How does a small helical protein grip a surface where greasy side chains sit beside loops full of acids and exposed backbone? It has to cover the hydrocarbon without cutting polar groups off from partners or water. That is the problem posed by this site on the Clostridium flagellar assembly factor FliW.

The target sequence is: MKVTFKKGLPGLDEYKDYEIQEIEGGEEFKLLQCNEKKELGLVIISPFQVEKEYEIKITDEIIKNLSITSPEDVLVYSTVTLNSDPKKITANLRAPILINVHTGLAEQLITENEKYKIKHPIFKG

The starting minibinder, 65 residues long, is: LNFFYLFKVMWKMLNEKEKEEASKIIKKAIKDGKSDEEVFRIFAKEFLKYMKKRFFFYFDYFLNQ

Predicted structure:
């Protein structure tokens, strides 16, 4: 699935064109691959797979920026921070990536809900 | 959620030279009788070295900002 970040990702402003790749055997884990730099890829997962009760408020600004016409058009992903210790592998639930599946427009936002953490453990052991 | 699923995605991120080297490391760890978690830890350590070499600031900026 082609994805365009008009503002880029924070810290990666110069790269706008990505692809979400479903990896055989990867199941819930997906690859957000930069089309402009082959060495740049981020592991992503739905925050709903990590926190079943995950909530996100879509503001009028986001609706406008992503050209959202219906709630069903929005995908939500969290970036995964890797570590050699599986118990330290985390998902960023504080800064979800929102994608309009029809336009391919995407944006990473900082949620105002402070209960969600940048380093939420994925594997509890 | 399963380490093996994550391993598959991490493997896709490697270039051919990195896959060749990592294959040798994984095969040795399996031959040495390491558990699946131990093999994952060994692989992930080498993987992060490869990623740091290629991406040097990307994950650090995301985590420290």
């Amino acid at each position: 699935m082609k994805v365009t970040f008009k503002k880029g990702l924070p810290g990666l402003d110069e790269y706008k064109d990505y692809e979400i790749q479903e990896i055989e055997g990867g199941e819930e884990f997906k690859l957000l691959q930069c089309n402009e730099k082959k060495e740049l890829g981020l592991v992503i997962i739905s925050p709903f797979q990590v926190e079943k009760e995950y909530e996100i408020k879509i503001t009028d600004e986001i609706i406008k920026n992503l050209s959202i016409t219906s709630p069903e058009d929005v995908l939500v992903y969290s970036t995964v921070t890797l570590n050699s210790d599986p118990k330290k592998i985390t998902a960023n639930l504080r800064a979800p990536i929102l994608i309009n599946v029809h336009t391919g427009l995407a944006e990473q936002l900082i949620t105002e809900n402070e209960k969600y953490k940048i380093k939420h453990p994925i594997f509890k052991g | 959620l399963n380490f093996f699923y994550l391993f598959k995605v991490m493997w896709k991120m490697l270039n051919e030279k990195e896959k060749e080297e990592a294959s040798k490391i994984i095969k040795k760890a399996i031959k040495d009788g390491k558990s699946d978690e131990e093999v994952f830890r060994i692989f992930a350590k080498e993987f992060l070295k490869y990623m740091k070499k290629r991406f040097f600031f990307y994950f650090d900026y995301f985590l420290n900002q």

Every structure and binding effect here comes from computed models of the complex, and none is measured.

## Step 1

Does the binder hold more tightly or more loosely with Val9 to Ala and Lys12 to Arg, both in helix 1?

Far more loosely, by prediction. Val9 lies against target Ile23, Phe29, Leu31 and Val43, whereas alanine reaches only Val43. Arg12 trades packing on target Ile23 for hydrogen bonds to Gln21 and the Glu22 backbone, which apparently cannot repay the lost hydrophobic contact. The starting design stays.

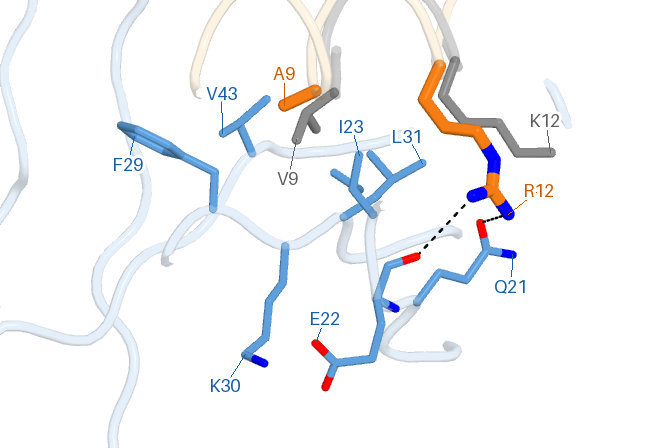
Val9 to Ala and Lys12 to Arg, old side chains gray and new orange, with target residues including Gln21, Ile23 and Val43 in blue. Each close-up shows one of several predicted models, with close polar atoms joined by dashes; some don't hold up in repeat predictions, and the text doesn't count them.

## Step 2

Do Leu6 to Ile in helix 1 and Phe40 to His in helix 3 strengthen or weaken the complex?

They greatly weaken the modelled complex and are dropped. Leu6 touches target Phe29, Val43, Leu82, Ile89 and Phe123; isoleucine keeps only Phe29 and Leu82. The more polar His40 loses phenylalanine's hold on target Pro86 and Ile89. Binder Val9, Met13 and Phe55 also shed contacts, suggesting a wider loosening.

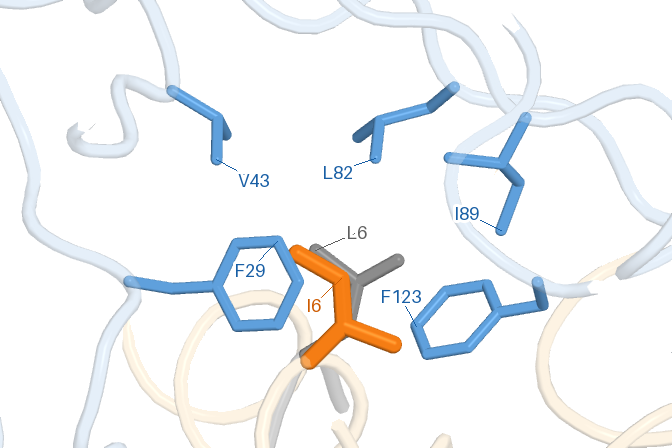
Leu6 to Ile among target Phe29, Val43, Leu82, Ile89 and Phe123.

## Step 3

Does binding get worse or better with Phe3 to Val and Lys12 to Gly in helix 1, plus Tyr58 to Asp in a loop?

Much worse, the prediction says, so none is kept. The original residues rest on target Phe123, Ile23 and Leu40, respectively. The variant cannot be placed reliably, though reduced hydrophobic surface and a helix loosened by glycine are plausible causes.

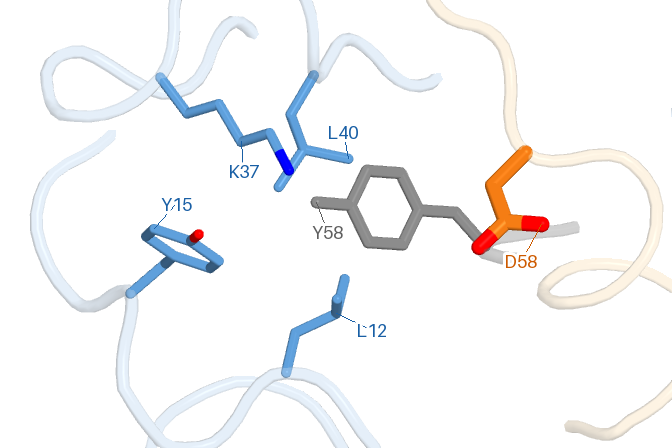
Tyr58 to Asp near target Leu12, Tyr15, Lys37 and Leu40.

## Step 4

Are Glu37 to Arg and Ala44 to Glu, in helix 3, predicted to strengthen or weaken binding?

They are predicted to weaken it sharply and are discarded. Glu37 grazes target Pro86, and Ala44 sits against target Ser84. Glutamate may be too large for alanine's place, but there is no dependable model of the new complex to check.

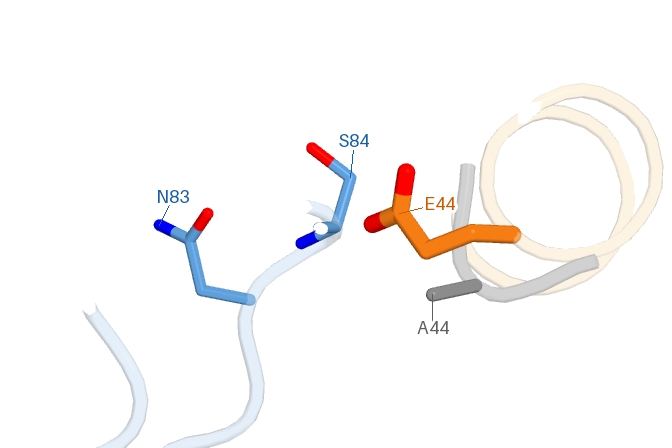
Ala44 to Glu beside target Asn83 and Ser84.

## Step 5

Are Phe3 to Leu and Leu6 to Phe tolerated in helix 1?

No, much predicted affinity is lost, and the start remains the running best. Phe3 leans on target Phe123, while Leu6 nestles among several hydrophobic target residues. A rigid ring could overcrowd that space, although the variant's placement is too uncertain to blame either replacement.

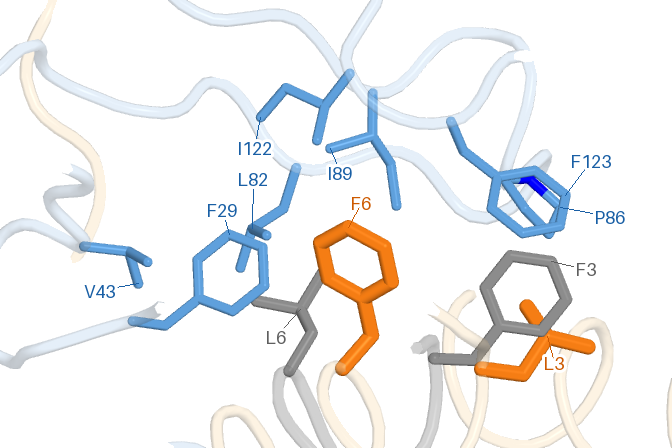
Leu6 to Phe and Phe3 to Leu near target Phe29, Leu82 and Phe123.

## Step 6

Would Arg41 to Ser in helix 3 and Phe59 to Pro in helix 4 make a worse binder or a better one?

Better, as computed, and this becomes the running best. Arg41 packs against target Asp85 and Pro86 and forms a salt bridge with Asp85. Serine instead hydrogen-bonds to the target Ser84 backbone, and binder Glu37 settles onto target Pro86, despite nearing the like charge of Asp85. Pro59 preserves the contact with target Leu42. The short serine may let the target loop approach, and proline may suit the start of a helix; their effects are not separated.

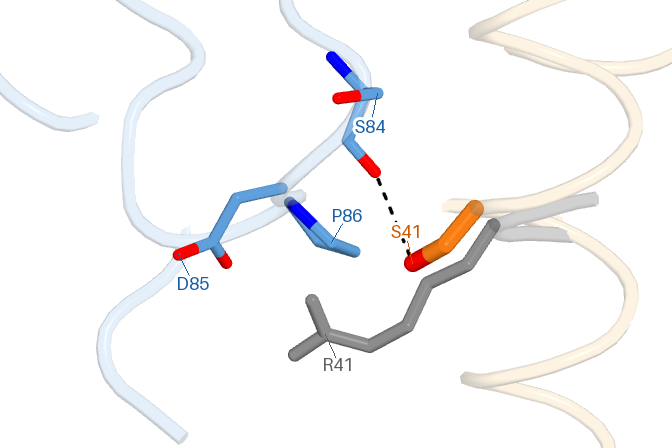
Arg41 to Ser beside target Ser84, Asp85 and Pro86.

## Step 7

Is binding tighter or looser with Leu6 to Ile in helix 1 and Phe55 to Arg in helix 3?

Neither; predicted binding is about equal, and the running best stands. Ile6 loses target Phe123 but picks up Val43. Arg55 gives up packing on target Glu39 and Leu40, perhaps offset by new contacts from binder Phe3 and Phe56. Isoleucine is tolerable here, which casts suspicion on His40 in step 2, though the backgrounds differ.

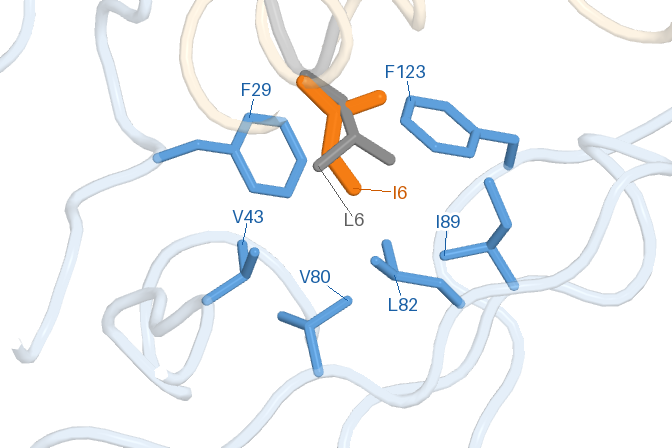
Leu6 to Ile with target Phe29, Val43, Leu82 and Phe123.

## Step 8

Do Tyr58 to Arg in the loop and Phe62 to Ile in helix 4 strengthen or weaken the complex?

They do neither in the model and are not adopted. Tyr58 only brushes target Gly41, while arginine lies against target Leu12 and Leu42, presumably using its hydrocarbon stem. Position 62 loses a faint contact with target Pro10. The added packing brings no evident net gain.

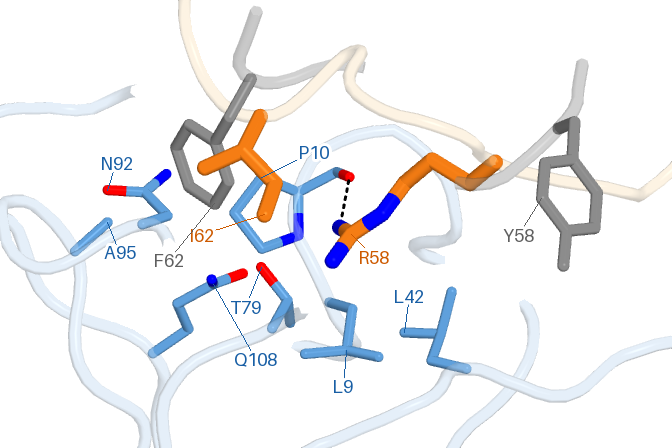
Phe62 to Ile and Tyr58 to Arg near target Pro10, Leu42 and Thr79.

## Step 9

Does binding get worse or better with Lys8 to Asn in helix 1 and Ser41 to Thr in helix 3?

It is expected to get far worse, so both are dropped. Asn8 stays against target Gly25 and adds a hydrogen bond to its backbone. Thr41, however, loses the bond to target Ser84, and binder Glu37 leaves target Pro86. Threonine's extra methyl may obstruct a close approach to this loop.

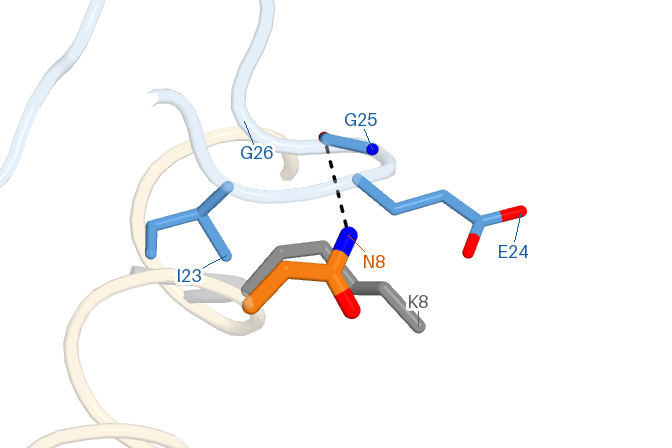
Lys8 to Asn beside target Glu24, Gly25 and Gly26.

## Step 10

What is predicted for Phe3 to Leu in helix 1 with Phe62 to Val and Leu63 to Val in helix 4?

Stronger predicted binding, and all three carry forward. Leu3 keeps target Phe123 and adds Pro86. Positions 62 and 63 previously only skimmed the target; now Val62 meets its Ile118 and Val63 its Ile110. Smaller hydrophobic residues may seat helix 4 better. Leu3's presence here also points to Phe6 as the likelier problem in step 5.

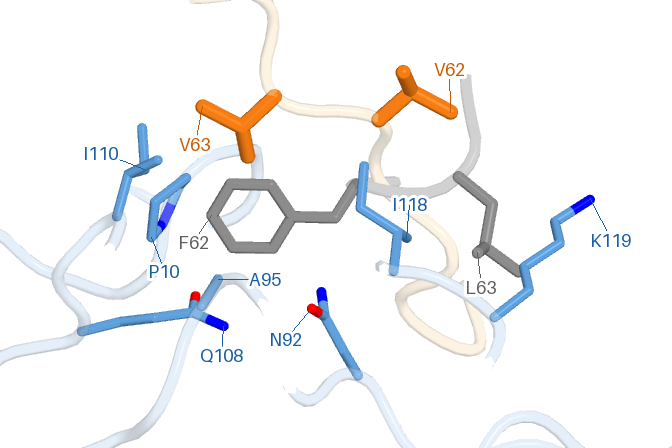
Phe62 to Val and Leu63 to Val near target Pro10, Ile110 and Ile118.

## Step 11

Are Val9 to Leu in helix 1, Arg54 to Gln in helix 3 and Phe56 to Asn in the following loop tolerated?

No, computed affinity falls steeply, and they are rejected. Leu9 keeps valine's partners and adds target Lys30, but binder Leu1 and Tyr5 both lose target Phe29, as though the extra bulk displaced them. Gln54 lets go of target Glu39, and Asn56 loses a glancing contact with target Leu40.

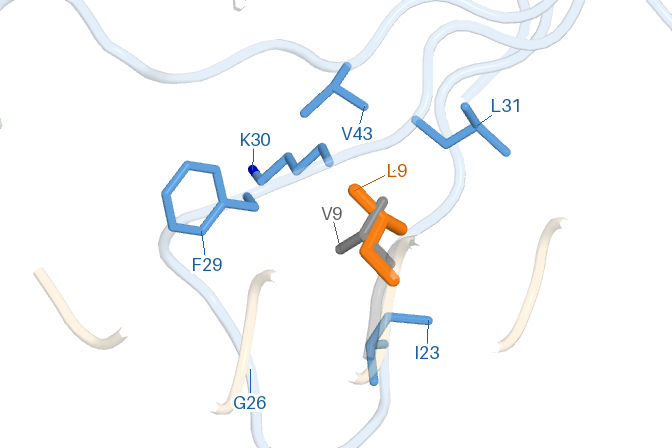
Val9 to Leu among target Ile23, Phe29, Lys30, Leu31 and Val43.

## Step 12

Would Phe57 to Ile in the loop and Asp60 to Leu in helix 4 make binding worse or better?

Neither, by prediction, so the running best is unchanged. Ile57 exchanges a light touch on target Leu42 for packing on Leu12, while Leu60 forfeits a salt bridge to target Lys119. Gain and loss may cancel.

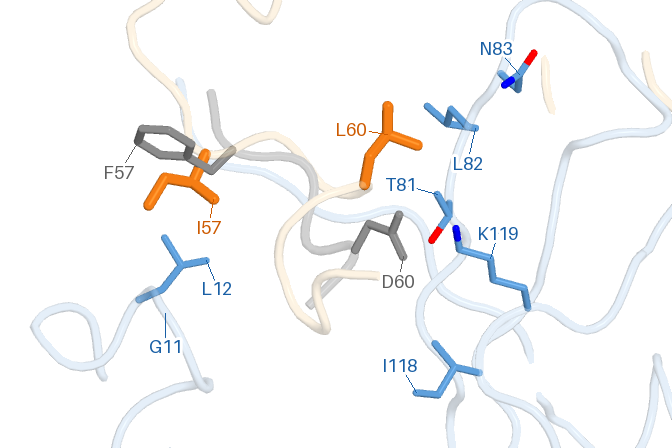
Asp60 to Leu and Phe57 to Ile near target Leu12, Thr81 and Lys119.

## Step 13

Is the hold tighter or looser with Leu1 to Tyr and Gln65 to Trp at the chain ends, plus Tyr61 to Phe in helix 4?

Much looser in the model, and none is retained. Tyr1 gains target Val50 and backbone hydrogen bonds with Ile122 and Lys124, but abandons Glu28, Ile45 and Phe123. Position 61 moves from target Pro10 to Leu12, and Trp65 newly reaches target Ile110. Leucine's fit may matter more than these gains, but the contacts do not clearly explain so large a drop.

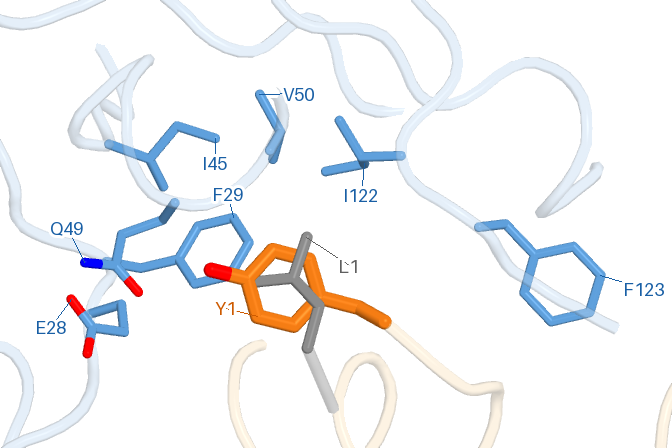
Leu1 to Tyr among target Phe29, Ile45, Val50, Ile122 and Phe123.

## Step 14

Do Asn15 to Thr and Phe56 to Gly in loops, with Met51 to Gln and Arg54 to Lys in helix 3, strengthen or weaken the complex?

They strengthen the predicted complex and join the running best. Positions 15 and 51 have no lasting target contact before or after. Lys54 rests on target Glu39 as arginine did, and Gly56 gives up a slight touch on target Leu40. The binder shifts, bringing Leu6 onto target Val43 and Val62 onto target Gly11. Glycine's flexibility might permit this, but no replacement is isolated.

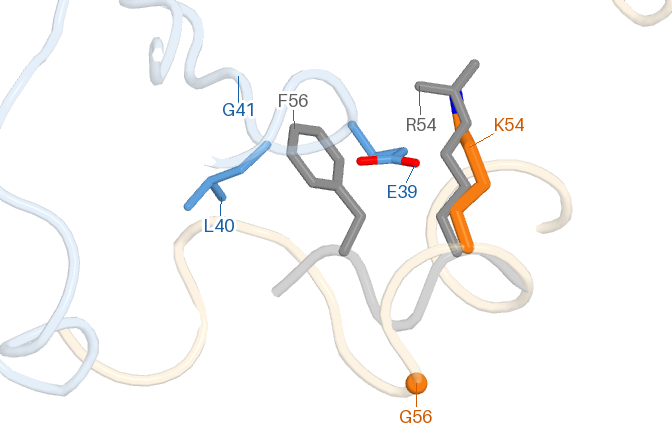
Arg54 to Lys and Phe56 to Gly beside target Glu39, Leu40 and Gly41.

## Step 15

Does binding get worse or better with Glu16 to Lys in helix 2 and Tyr61 to Glu in helix 4?

Better, the prediction says, and both are kept. Neither old residue steadily touches the target in the running best. Lys16 does not either, and Glu61 merely grazes target Thr81, so the contacts leave this gain unexplained.

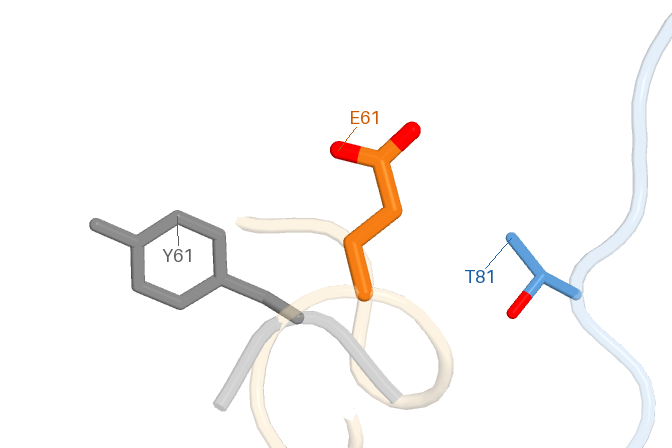
Tyr61 to Glu near target Thr81.

## Step 16

What is predicted for Glu37 to Met and Lys54 to Glu in helix 3, Phe57 to Glu in the loop and Val62 to Glu in helix 4?

Weaker predicted binding, so they are set aside. Met37 still meets target Pro86, and Glu54 still meets target Glu39, now acid against acid. Glu57 and Glu62 lose target Leu12 and Gly11, respectively, while binder Asp60 and Val63 also shed contacts. Carboxylates probably suit this largely nonpolar stretch poorly.

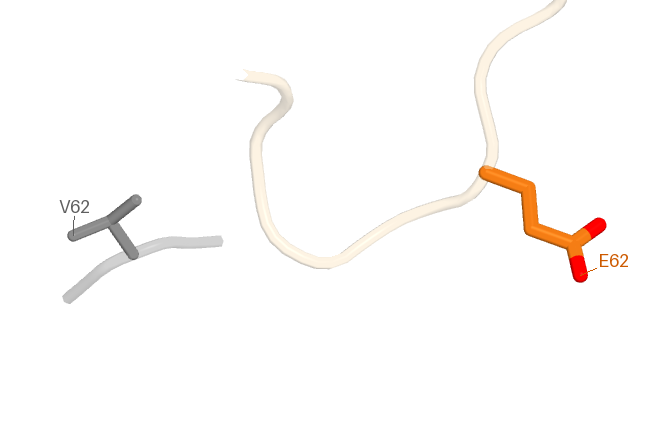
Val62 to Glu, with the old binder laid onto the new pose and no target residue close enough to draw.

## What does FliW want from a binder?

The best design overall comes from step 15. It has a confidently modelled interface and is predicted to bind far better than the start.

Its sequence is: LNLFYLFKVMWKMLTKKEKEEASKIIKKAIKDGKSDEEVFSIFAKEFLKYQKKKFGFYPDEVVNQ

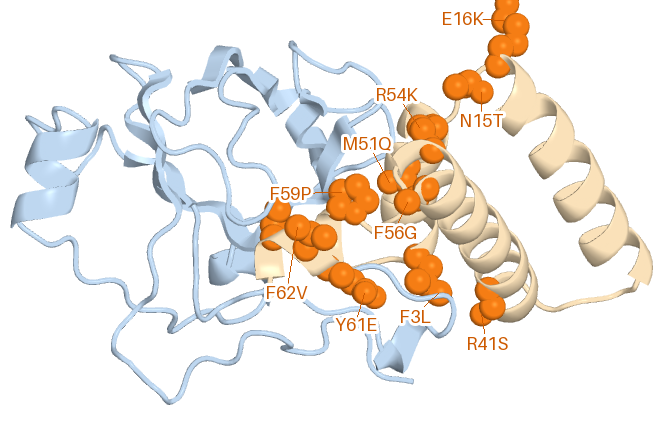
The final complex, target pale blue and binder pale orange, with side chains that differ from the start as orange spheres.

The predictions favor closely fitted aliphatic residues at binder positions 1, 6 and 9, around target Phe29 and its hydrophobic neighbours. Leu1, Leu6 and Val9 persist, with Ile6 tolerated in one setting. Against the target loop from Leu82 to Ile89, they favor aromatic Phe40, small Ala44 and a Ser41 that bonds to the backbone.

Further along, binder Phe55, Phe57, Pro59 and Val63 cover target Leu12, Leu40 and Leu42. Polar partners complete this region: binder Asp60 hydrogen-bonds to the target Leu82 backbone, and binder Asn64 to target Thr79, Thr81 and Asn92.

The predictions argue against rings at binder positions 1 and 6, shrinking or enlarging Val9, branching at 41, and acids at 44, 57, 58 or 62. Each warning is an inference from replacements made in groups. Throughout, preserving the hydrophobic fit appears to matter more than adding hydrogen bonds at its expense.